# Side-chain preferences of a minibinder against a RelE/ParE family toxin

A surface that mixes exposed strands, hydrophobic side chains and many charges poses a chemical problem: a binder must cover nonpolar groups while replacing the hydrogen bonds of the water it displaces. The surface here belongs to a bacterial RelE/ParE family toxin from a type II toxin-antitoxin system, and the binder has 83 residues. All structures and binding outcomes below are computed, and none is measured.

Target sequence: MTLQVFQSPLFERQKKHLHPKEIGILDDVIRRLSDDPQIGQEKKGDLASVCVYKFKVKTRLLLLAYEFNESELLLISIESHQHFYRDLKRYIKA

Starting binder: QEEEEEEELDNADLRFFLARIIALLAELLEEEEEEGEDGDDRKIKVRRYTPSGNGDATVYYLSRRRLRRILRKLRNRYNKLSQ

Predicted structure:
Amino acid sequence: MTLQVFQSPLFERQKKHLHPKEIGILDDVIRRLSDDPQIGQEKKGDLASVCVYKFKVKTRLLLLAYEFNESELLLISIESHQHFYRDLKRYIKA
Amino acid sequence: QEEEEEEELDNADLRFFLARIIALLAELLEEEEEEGEDGDDRKIKVRRYTPSGNGDATVYYLSRRRLRRILRKLRNRYNKLSQ
């Protein structure tokens, strides 16, 4: 079941500042969320809360904030943060 | 215990993102207040998103009450991480 996807003015503005590679991966994430929006929930089955989905593009960490119901997926915000390689640190320490 | 325990959002990372989103969304709500005072439930224009680039310009509106509810939920989540 695929939800209808809408974007807030904040998300729309933020998307304009993303690099093309980031936009491509973001589109893939949004497509996935339109089919399975529960993956960003804080608790399974908590439909009333704002959801977040974290993903990486190269060395940047992006977070998509969204909300959904049985028919709609609302994209609230897309933020980026320079993220040092936590995965690399963990890999080295192991 | 495997490497998967670091796949979840770090509380520090999540706190940073939530603070940024809260500030930006609050700013958006203030901008909508300045335009006019004719109606209490001013709506914010949103656009449909289609990754395939259909160019669908279907107009949808969010109420200010819905955006305030979203902002409140974000603040609550942020406060749980900070406290």
């Amino acid at each position: 079941m695929t939800l209808q996807v809408f974007q807030s003015p904040l998300f729309e503005r933020q998307k304009k500042h993303l690099h093309p590679k980031e936009i491509g991966i973001l589109d893939d994430v949004i497509r996935r969320l339109s089919d399975d929006p529960q993956i960003g929930q804080e608790k399974k089955g908590d439909l009333a809360s704002v959801c977040v989905y974290k993903f990486k593009v190269k060395t940047r960490l992006l977070l998509l904030a969204y909300e959904f119901n049985e028919s709609e997926l609302l994209l609230i915000s897309i933020e980026s943060h320079q993220h040092f390689y936590r995965d690399l640190k963990r890999y080295i320490k192991a | 215990q495997e490497e998967e325990e670091e796949e979840e959002l770090d509380n520090a990372d999540l706190r940073f993102f939530l603070a940024r989103i809260i500030a930006l969304l609050a700013e958006l709500l203030e901008e909508e207040e300045e335009e006019g005072e004719d109606g209490d439930d001013r709506k914010i224009k949103v656009r449909r998103y289609t990754p395939s680039g259909n160019g669908d310009a279907t107009v949808y509106y969010l109420s200010r009450r819905r955006l305030r509810r979203i902002l409140r939920k974000l603040r609550n989540r942020y406060n749980k991480l900070s406290q």

Each mutant carries two binder edits and is compared with the parent sequence, the best design up to that point.

## The N-terminal loop and the helices

The first mutant carries alanine in place of Glu2, which has no stable target contact, and tyrosine in place of Glu7, which grazes target Lys54. It matches the parent sequence in predicted binding. Ala2 remains free and Tyr7 only brushes Lys54, so the ring apparently finds little to cover.

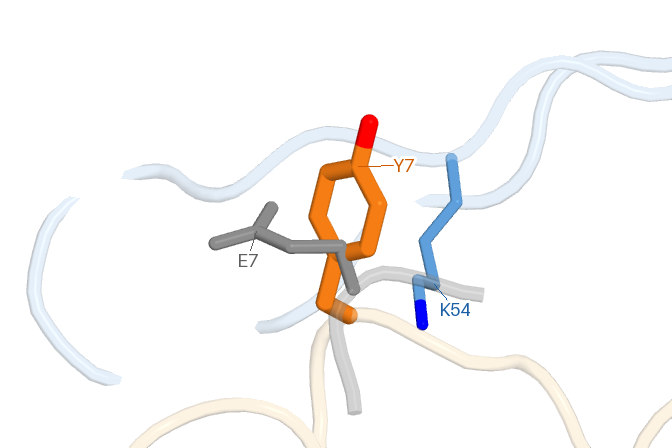
Tyrosine in place of Glu7 near target Lys54, with the old side chain gray, the new one orange and target residues blue. In every panel, a dashed line is a polar contact in that particular model; the text counts only contacts that most of the models share.

Consider phenylalanine in place of Ile21 and aspartate in place of Leu28, helix 1 residues that rest against target Ser77 and Pro9, respectively. Predicted affinity is lowered. Phe21 reaches target Leu63, Ala65, Ser77 and Glu79, while Asp28 trades the proline for a salt bridge to target Arg13. Crowding by the ring or lost nonpolar cover may outweigh these new contacts.

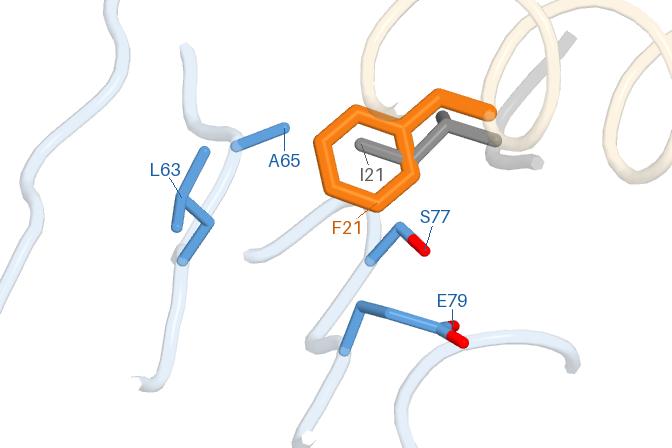
Phenylalanine in place of Ile21, with target Leu63, Ala65, Ser77 and Glu79.

Binder Asp13 touches target Leu61, and binder Phe17 spans target Leu61, Leu63 and Glu79 through His81. When glutamate in place of Asp13 and alanine in place of Phe17 are applied, modelled binding persists essentially unchanged. Ala17 retains target Leu63 and His81, and Glu13 contacts target Leu61 and Phe84. The ring seems dispensable here, although the longer glutamate may compensate.

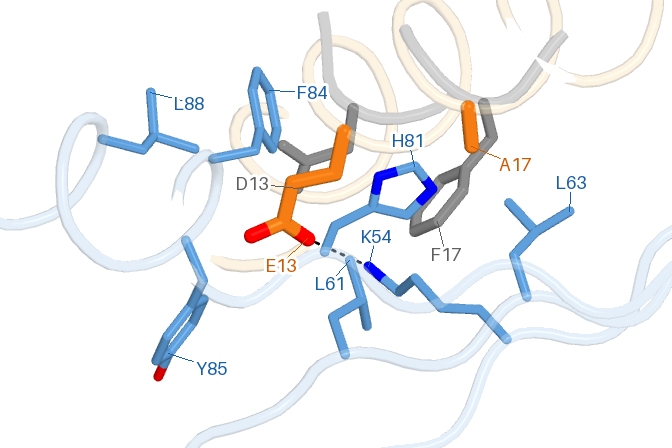
Alanine in place of Phe17 and glutamate in place of Asp13, with target Leu61, Leu63, His81 and Phe84.

Next come serine in place of Glu6, which skims target Lys54 and Arg86, and isoleucine in place of Arg77, which contacts target Glu42 and Val52 and hydrogen-bonds to the Val50 backbone. The mutant is predicted to bind about as tightly as the parent sequence. Ser6 disengages and Ile77 merely grazes target Leu47 and Val50, suggesting that the arginine's exposed polar contacts contribute little in this background.

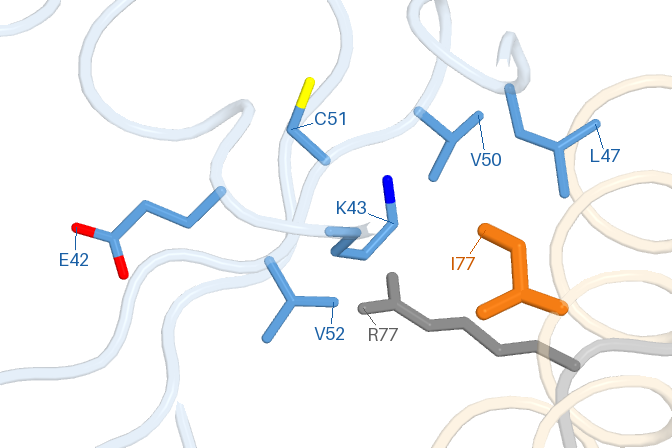
Isoleucine in place of Arg77, with target Glu42, Leu47, Val50 and Val52.

Another mutant has leucine in place of Phe17, removing the ring beside target Leu61, Leu63 and His81, and tyrosine in place of Ile21, which touches target Ser77. On this prediction, binding would be much weaker. No reliable bound arrangement emerges, so contacts cannot explain the loss. Since position 17 tolerates alanine and both aromatics at 21 accompany losses, bulk at 21 is the likelier cause.

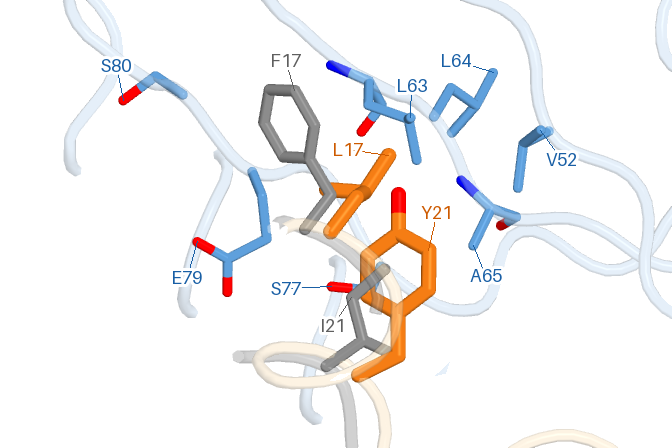
Tyrosine in place of Ile21 and leucine in place of Phe17, laid onto the parent's pose near target Leu63, Ser77 and Glu79.

Binder Glu2 is unengaged, and Glu6 lightly meets target Lys54 and Arg86. Following edits that put aspartate in place of each, the complex shows unchanged predicted binding. Asp2 stays free, and the Asp6 backbone hydrogen-bonds to target Lys54. Both edits preserve charge, and side-chain length seems unimportant here. The starting binder remains the parent sequence.

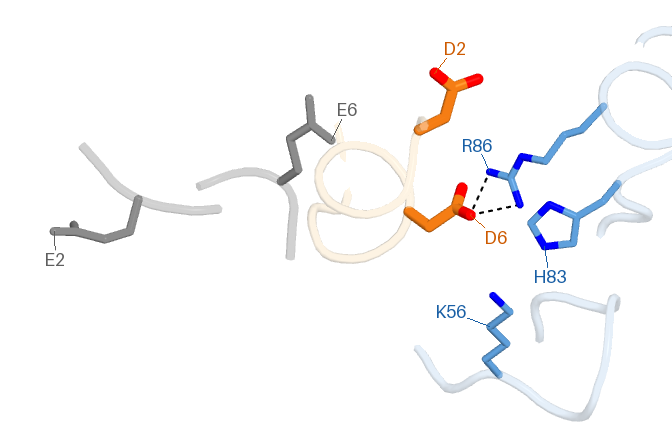
Aspartate in place of Glu6 and Glu2, with the old binder laid onto the new pose near target Lys56, His83 and Arg86.

## The edge of helix 1 and the strands

This mutant carries asparagine in place of Leu24, which lies against target Leu10, and glycine in place of Ser52, a loop residue without a lasting contact. It outperforms the parent sequence in predicted binding, and both edits are kept. Asn24 preserves the Leu10 contact and hydrogen-bonds to target Glu79, while the Gly52 backbone bonds to target Asp27. An amide plausibly suits this boundary between nonpolar and acidic surface, and glycine may ease the loop's approach.

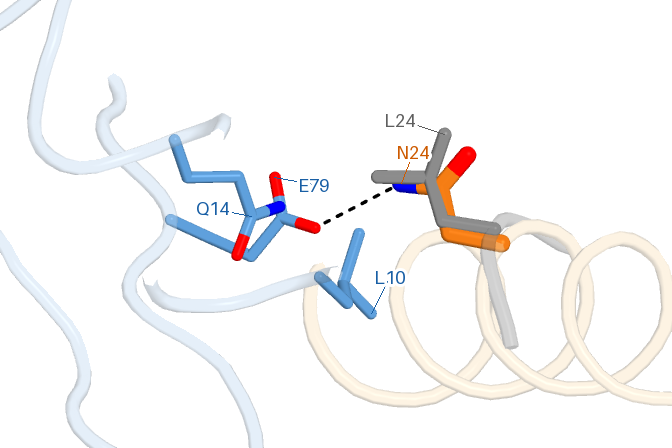
Asparagine in place of Leu24, with target Leu10, Gln14 and Glu79.

Consider phenylalanine in place of Val46, which touches target Gln7, and arginine in place of Tyr60, which touches target Phe6. Predicted affinity is raised, and this mutant becomes the parent sequence. Phe46 covers target Phe6 through Pro9, plus Leu74 and Ile76. Arg60 still lies along Phe6 and adds a salt bridge to target Glu72. Broader nonpolar burial and charge pairing could both contribute.

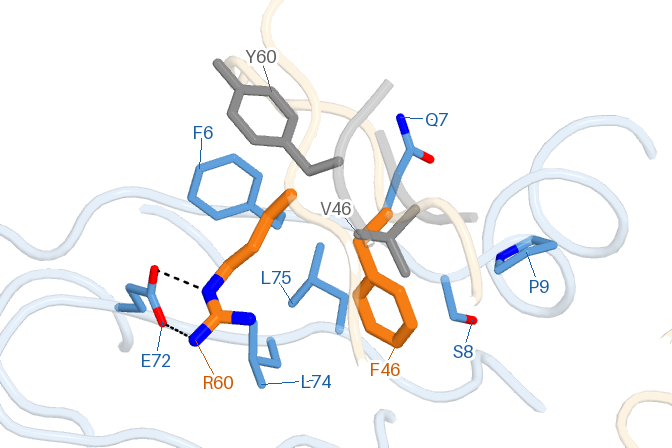
Phenylalanine in place of Val46 and arginine in place of Tyr60, with target Phe6, Pro9, Glu72 and Leu74.

## The N-terminal loop and its partners

Binder Glu4 holds no regular contact, and binder Leu14 only skirts target Val52 and Leu63. When glycine in place of Glu4 and alanine in place of Leu14 are applied, modelled binding strengthens, and both edits are carried forward. Ala14 makes no contact, but the Gly4 backbone hydrogen-bonds to target Arg32, Tyr53 and Lys56. Neighboring Glu3 gains a salt bridge to target Lys21 and contacts with Val57 and the Lys58 backbone, although binder Glu6 and Asp10 lose salt bridges. Glycine's flexibility may let the loop settle along the target strand.

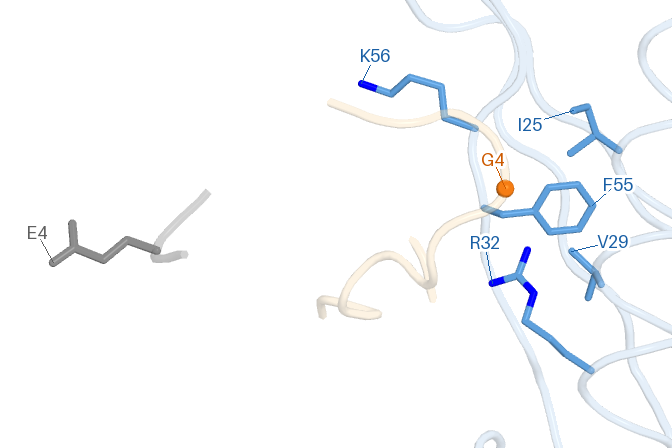
Glycine in place of Glu4, with the old binder laid onto the new pose near target Arg32, Phe55 and Lys56.

Now under evaluation are glutamate in place of Leu9, which contacts target Leu63, and isoleucine in place of Arg77, which pairs with target Glu42 and the Val50 backbone. The result is a looser predicted binder than the parent sequence. Glu9 pairs instead with target Lys89, binder Glu3 loses its hold, and Ile77 makes only glancing contacts. Because Ile77 is tolerated earlier, charging position 9 is the more probable cause, though the background differs.

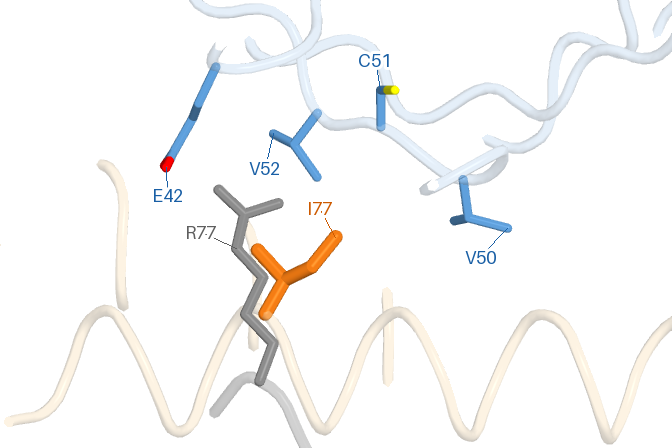
Isoleucine in place of Arg77, with target Glu42, Val50, Cys51 and Val52.

The next edits are phenylalanine in place of Glu5, which brushes target Arg32 and Tyr53 through Lys56, and glutamine in place of the unengaged Asp10. On this prediction, they would make binding much weaker. Phe5 meets target Lys89, Gln10 grazes target Tyr85, and the Glu3 contacts vanish. Removing two acids may draw the loop off its basic site.

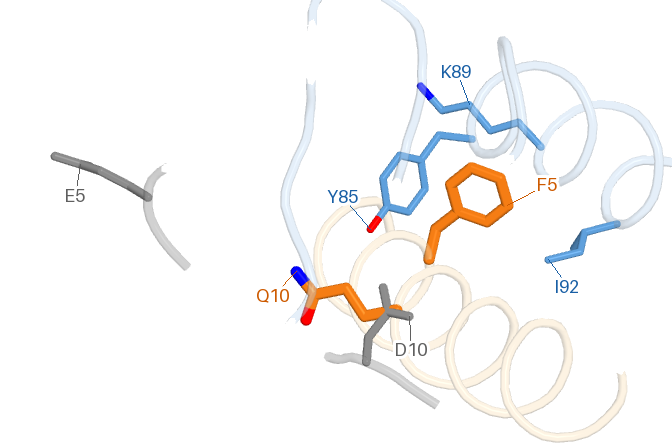
Phenylalanine in place of Glu5 and glutamine in place of Asp10, with the old binder laid onto the new pose near target Tyr85, Lys89 and Ile92.

Phenylalanine in place of Glu5, that light contact along the target strand, is next paired with alanine in place of Asp13, now salt-bridged to target Lys54. Following these edits, the complex shows impaired predicted binding. Phe5 reaches target Ile92, Ala13 meets target Phe84 and Tyr85, and Glu3 again detaches. These nonpolar contacts apparently fail to repay the lost charge pairs.

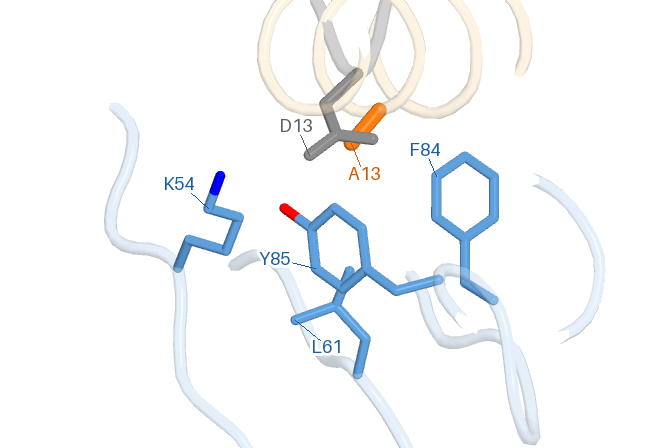
Alanine in place of Asp13, with target Lys54, Leu61, Phe84 and Tyr85.

A further mutant combines phenylalanine in place of the lightly engaged Glu5 with glycine in place of Glu3, which contacts target Lys21, Ile25, Val57 and Lys58. It underperforms the parent sequence in predicted binding. Neither new residue holds the target, and binder Glu6 and Glu7 lose backbone bonds to target Tyr53 and Lys54. The loop seems to peel away without these acids.

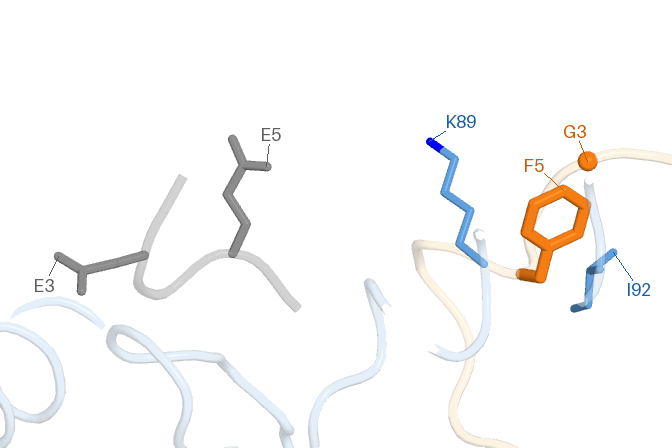
Glycine in place of Glu3 and phenylalanine in place of Glu5, with the old binder laid onto the new pose near target Lys89 and Ile92.

## Strand 1 and the surrounding contacts

Consider valine in place of Phe46, which covers target Phe6 through Pro9 and Leu74, together with phenylalanine in place of Glu5, beside target Arg32 and Lys56. Predicted affinity is lowered. Val46 keeps only target Phe6 and Gln7, Phe5 skims target Lys54 and Phe55, and Glu3 lets go. Either edit could be responsible; Phe5 accompanies every loss of this group of four but never appears alone.

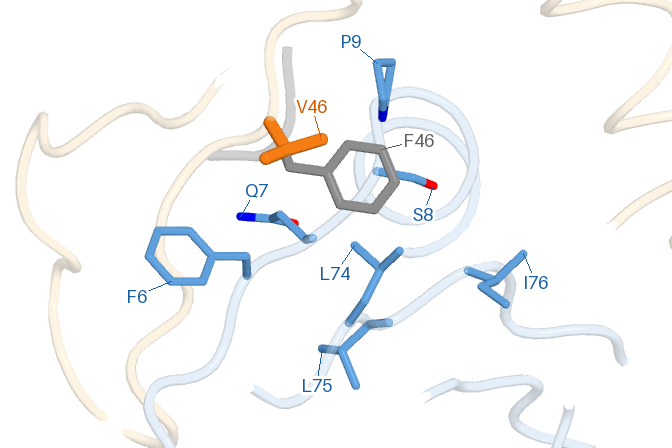
Valine in place of Phe46, with target Phe6, Gln7, Pro9 and Leu74.

Binder Phe46 covers the patch around target Pro9. Binder Tyr49 nestles among target Val5, Gln7, Phe11, Ile30 and Leu75, hydrogen-bonding to Lys15 and Asp27. When tyrosine in place of Phe46 and valine in place of Tyr49 are applied, modelled binding weakens sharply. The binder shifts, Tyr46 retains most contacts except Pro9, and Val49 reaches only target Val5 and Gln7. Emptying the tyrosine's pocket probably dominates.

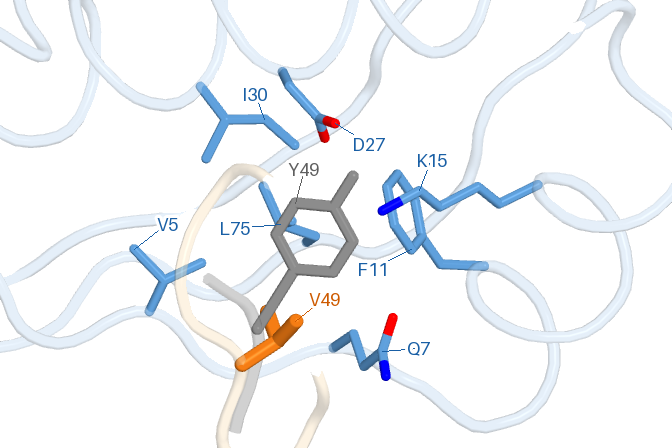
Valine in place of Tyr49, with target Val5, Phe11, Lys15, Asp27, Ile30 and Leu75.

It is arginine in place of the pocket-filling Tyr49 that is evaluated next, with alanine in place of Pro51, which contacts target Asp27, Ile30 and Arg31. The mutant is predicted to be a far looser binder. It docks differently, with neither new residue engaged. Arginine likely suits a largely hydrophobic pocket beside target Lys15 poorly, and losing proline may also loosen the loop.

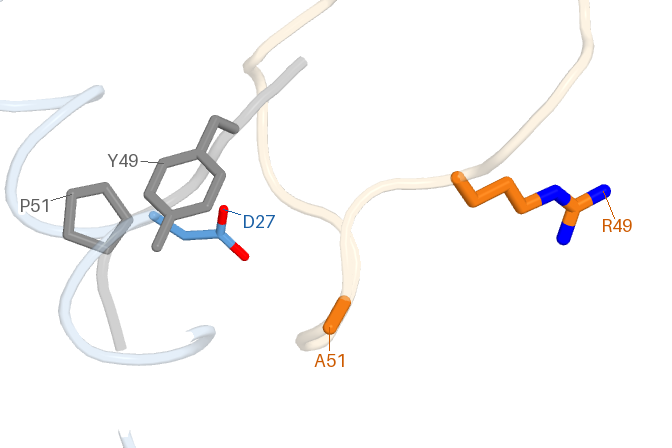
Arginine in place of Tyr49 and alanine in place of Pro51, with the old binder laid onto the new pose near target Asp27.

Valine in place of Phe46 again removes the ring over target Pro9 and Leu74, now alongside asparagine in place of Arg47, which pairs with the target Gln7 backbone and with Glu12. On this prediction, binding would be weaker. Asn47 keeps the backbone bond but loses the salt bridge, and Val46 touches only target Phe6 and Gln7. Backbone pairing evidently cannot replace these side-chain contacts.

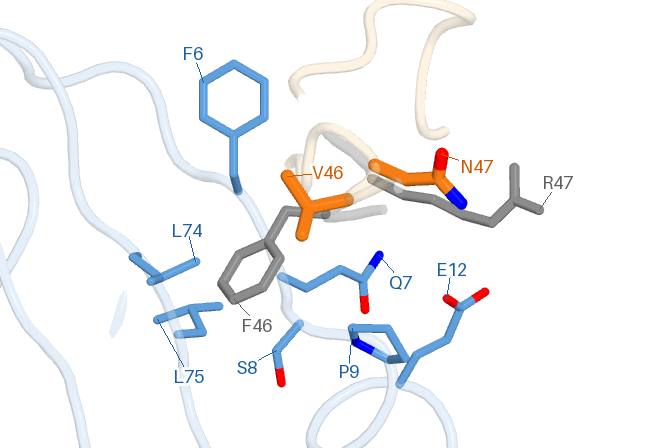
Valine in place of Phe46 and asparagine in place of Arg47, with target Phe6, Gln7, Pro9, Glu12 and Leu74.

Binder Phe16 leans on target His81, and binder Arg77 bonds to target Glu42 and the Val50 backbone. Following edits placing glutamate in place of Phe16 and methionine in place of Arg77, the complex shows impaired predicted binding. Glu16 disengages, Met77 contacts target Ser49 and Val50, and the distant Glu3 releases. Given the earlier tolerance at 77, losing the ring at 16 may matter more.

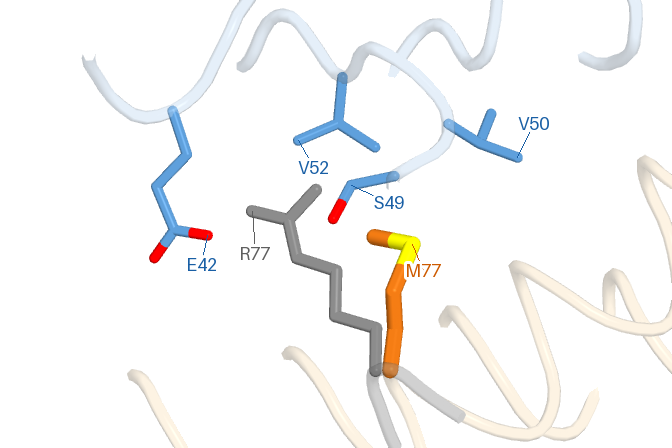
Methionine in place of Arg77, with target Glu42, Ser49, Val50 and Val52.

## What the target asks of a binder

The best design carries Gly4, Ala14, Asn24, Phe46, Gly52 and Arg60. Its interface is modelled with confidence, and its predicted binding far exceeds that of the starting binder.

Final binder: QEEGEEEELDNADARFFLARIIANLAELLEEEEEEGEDGDDRKIKFRRYTPGGNGDATVRYLSRRRLRRILRKLRNRYNKLSQ

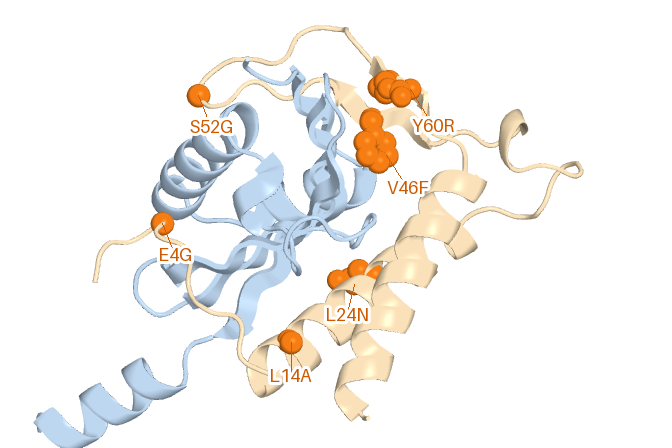
The final complex, with the target pale blue, the binder pale orange and side chains that differ from the start as orange spheres.

The predictions favor backbone pairing between binder positions 47 and 49 and target Gln7 and Val5, supported by aromatic side chains. Tyr49 fills a hydrophobic pocket while bonding to its polar rim, and Phe46 covers the patch between target Pro9 and Leu74. Around them, the favored binder has Pro51 and Gly52 near target Asp27, arginines at 47 and 60 facing target Glu12 and Glu72, and an amide at 24 facing target Glu79.

They also favor a flexible, acidic N-terminal loop along the target's basic strand, with Glu3, Gly4 and Glu5, followed by nonpolar Leu9, an acid at 13 and a ring at 16. Positions 17 and 77 appear more forgiving, at least in the starting binder.

The predictions disfavor aromatics at binder positions 5 and 21, valine at 46, valine or arginine at 49, and acids replacing the nonpolar residues at 9, 16 and 28. Because all edits come in pairs, each single-position preference remains an inference.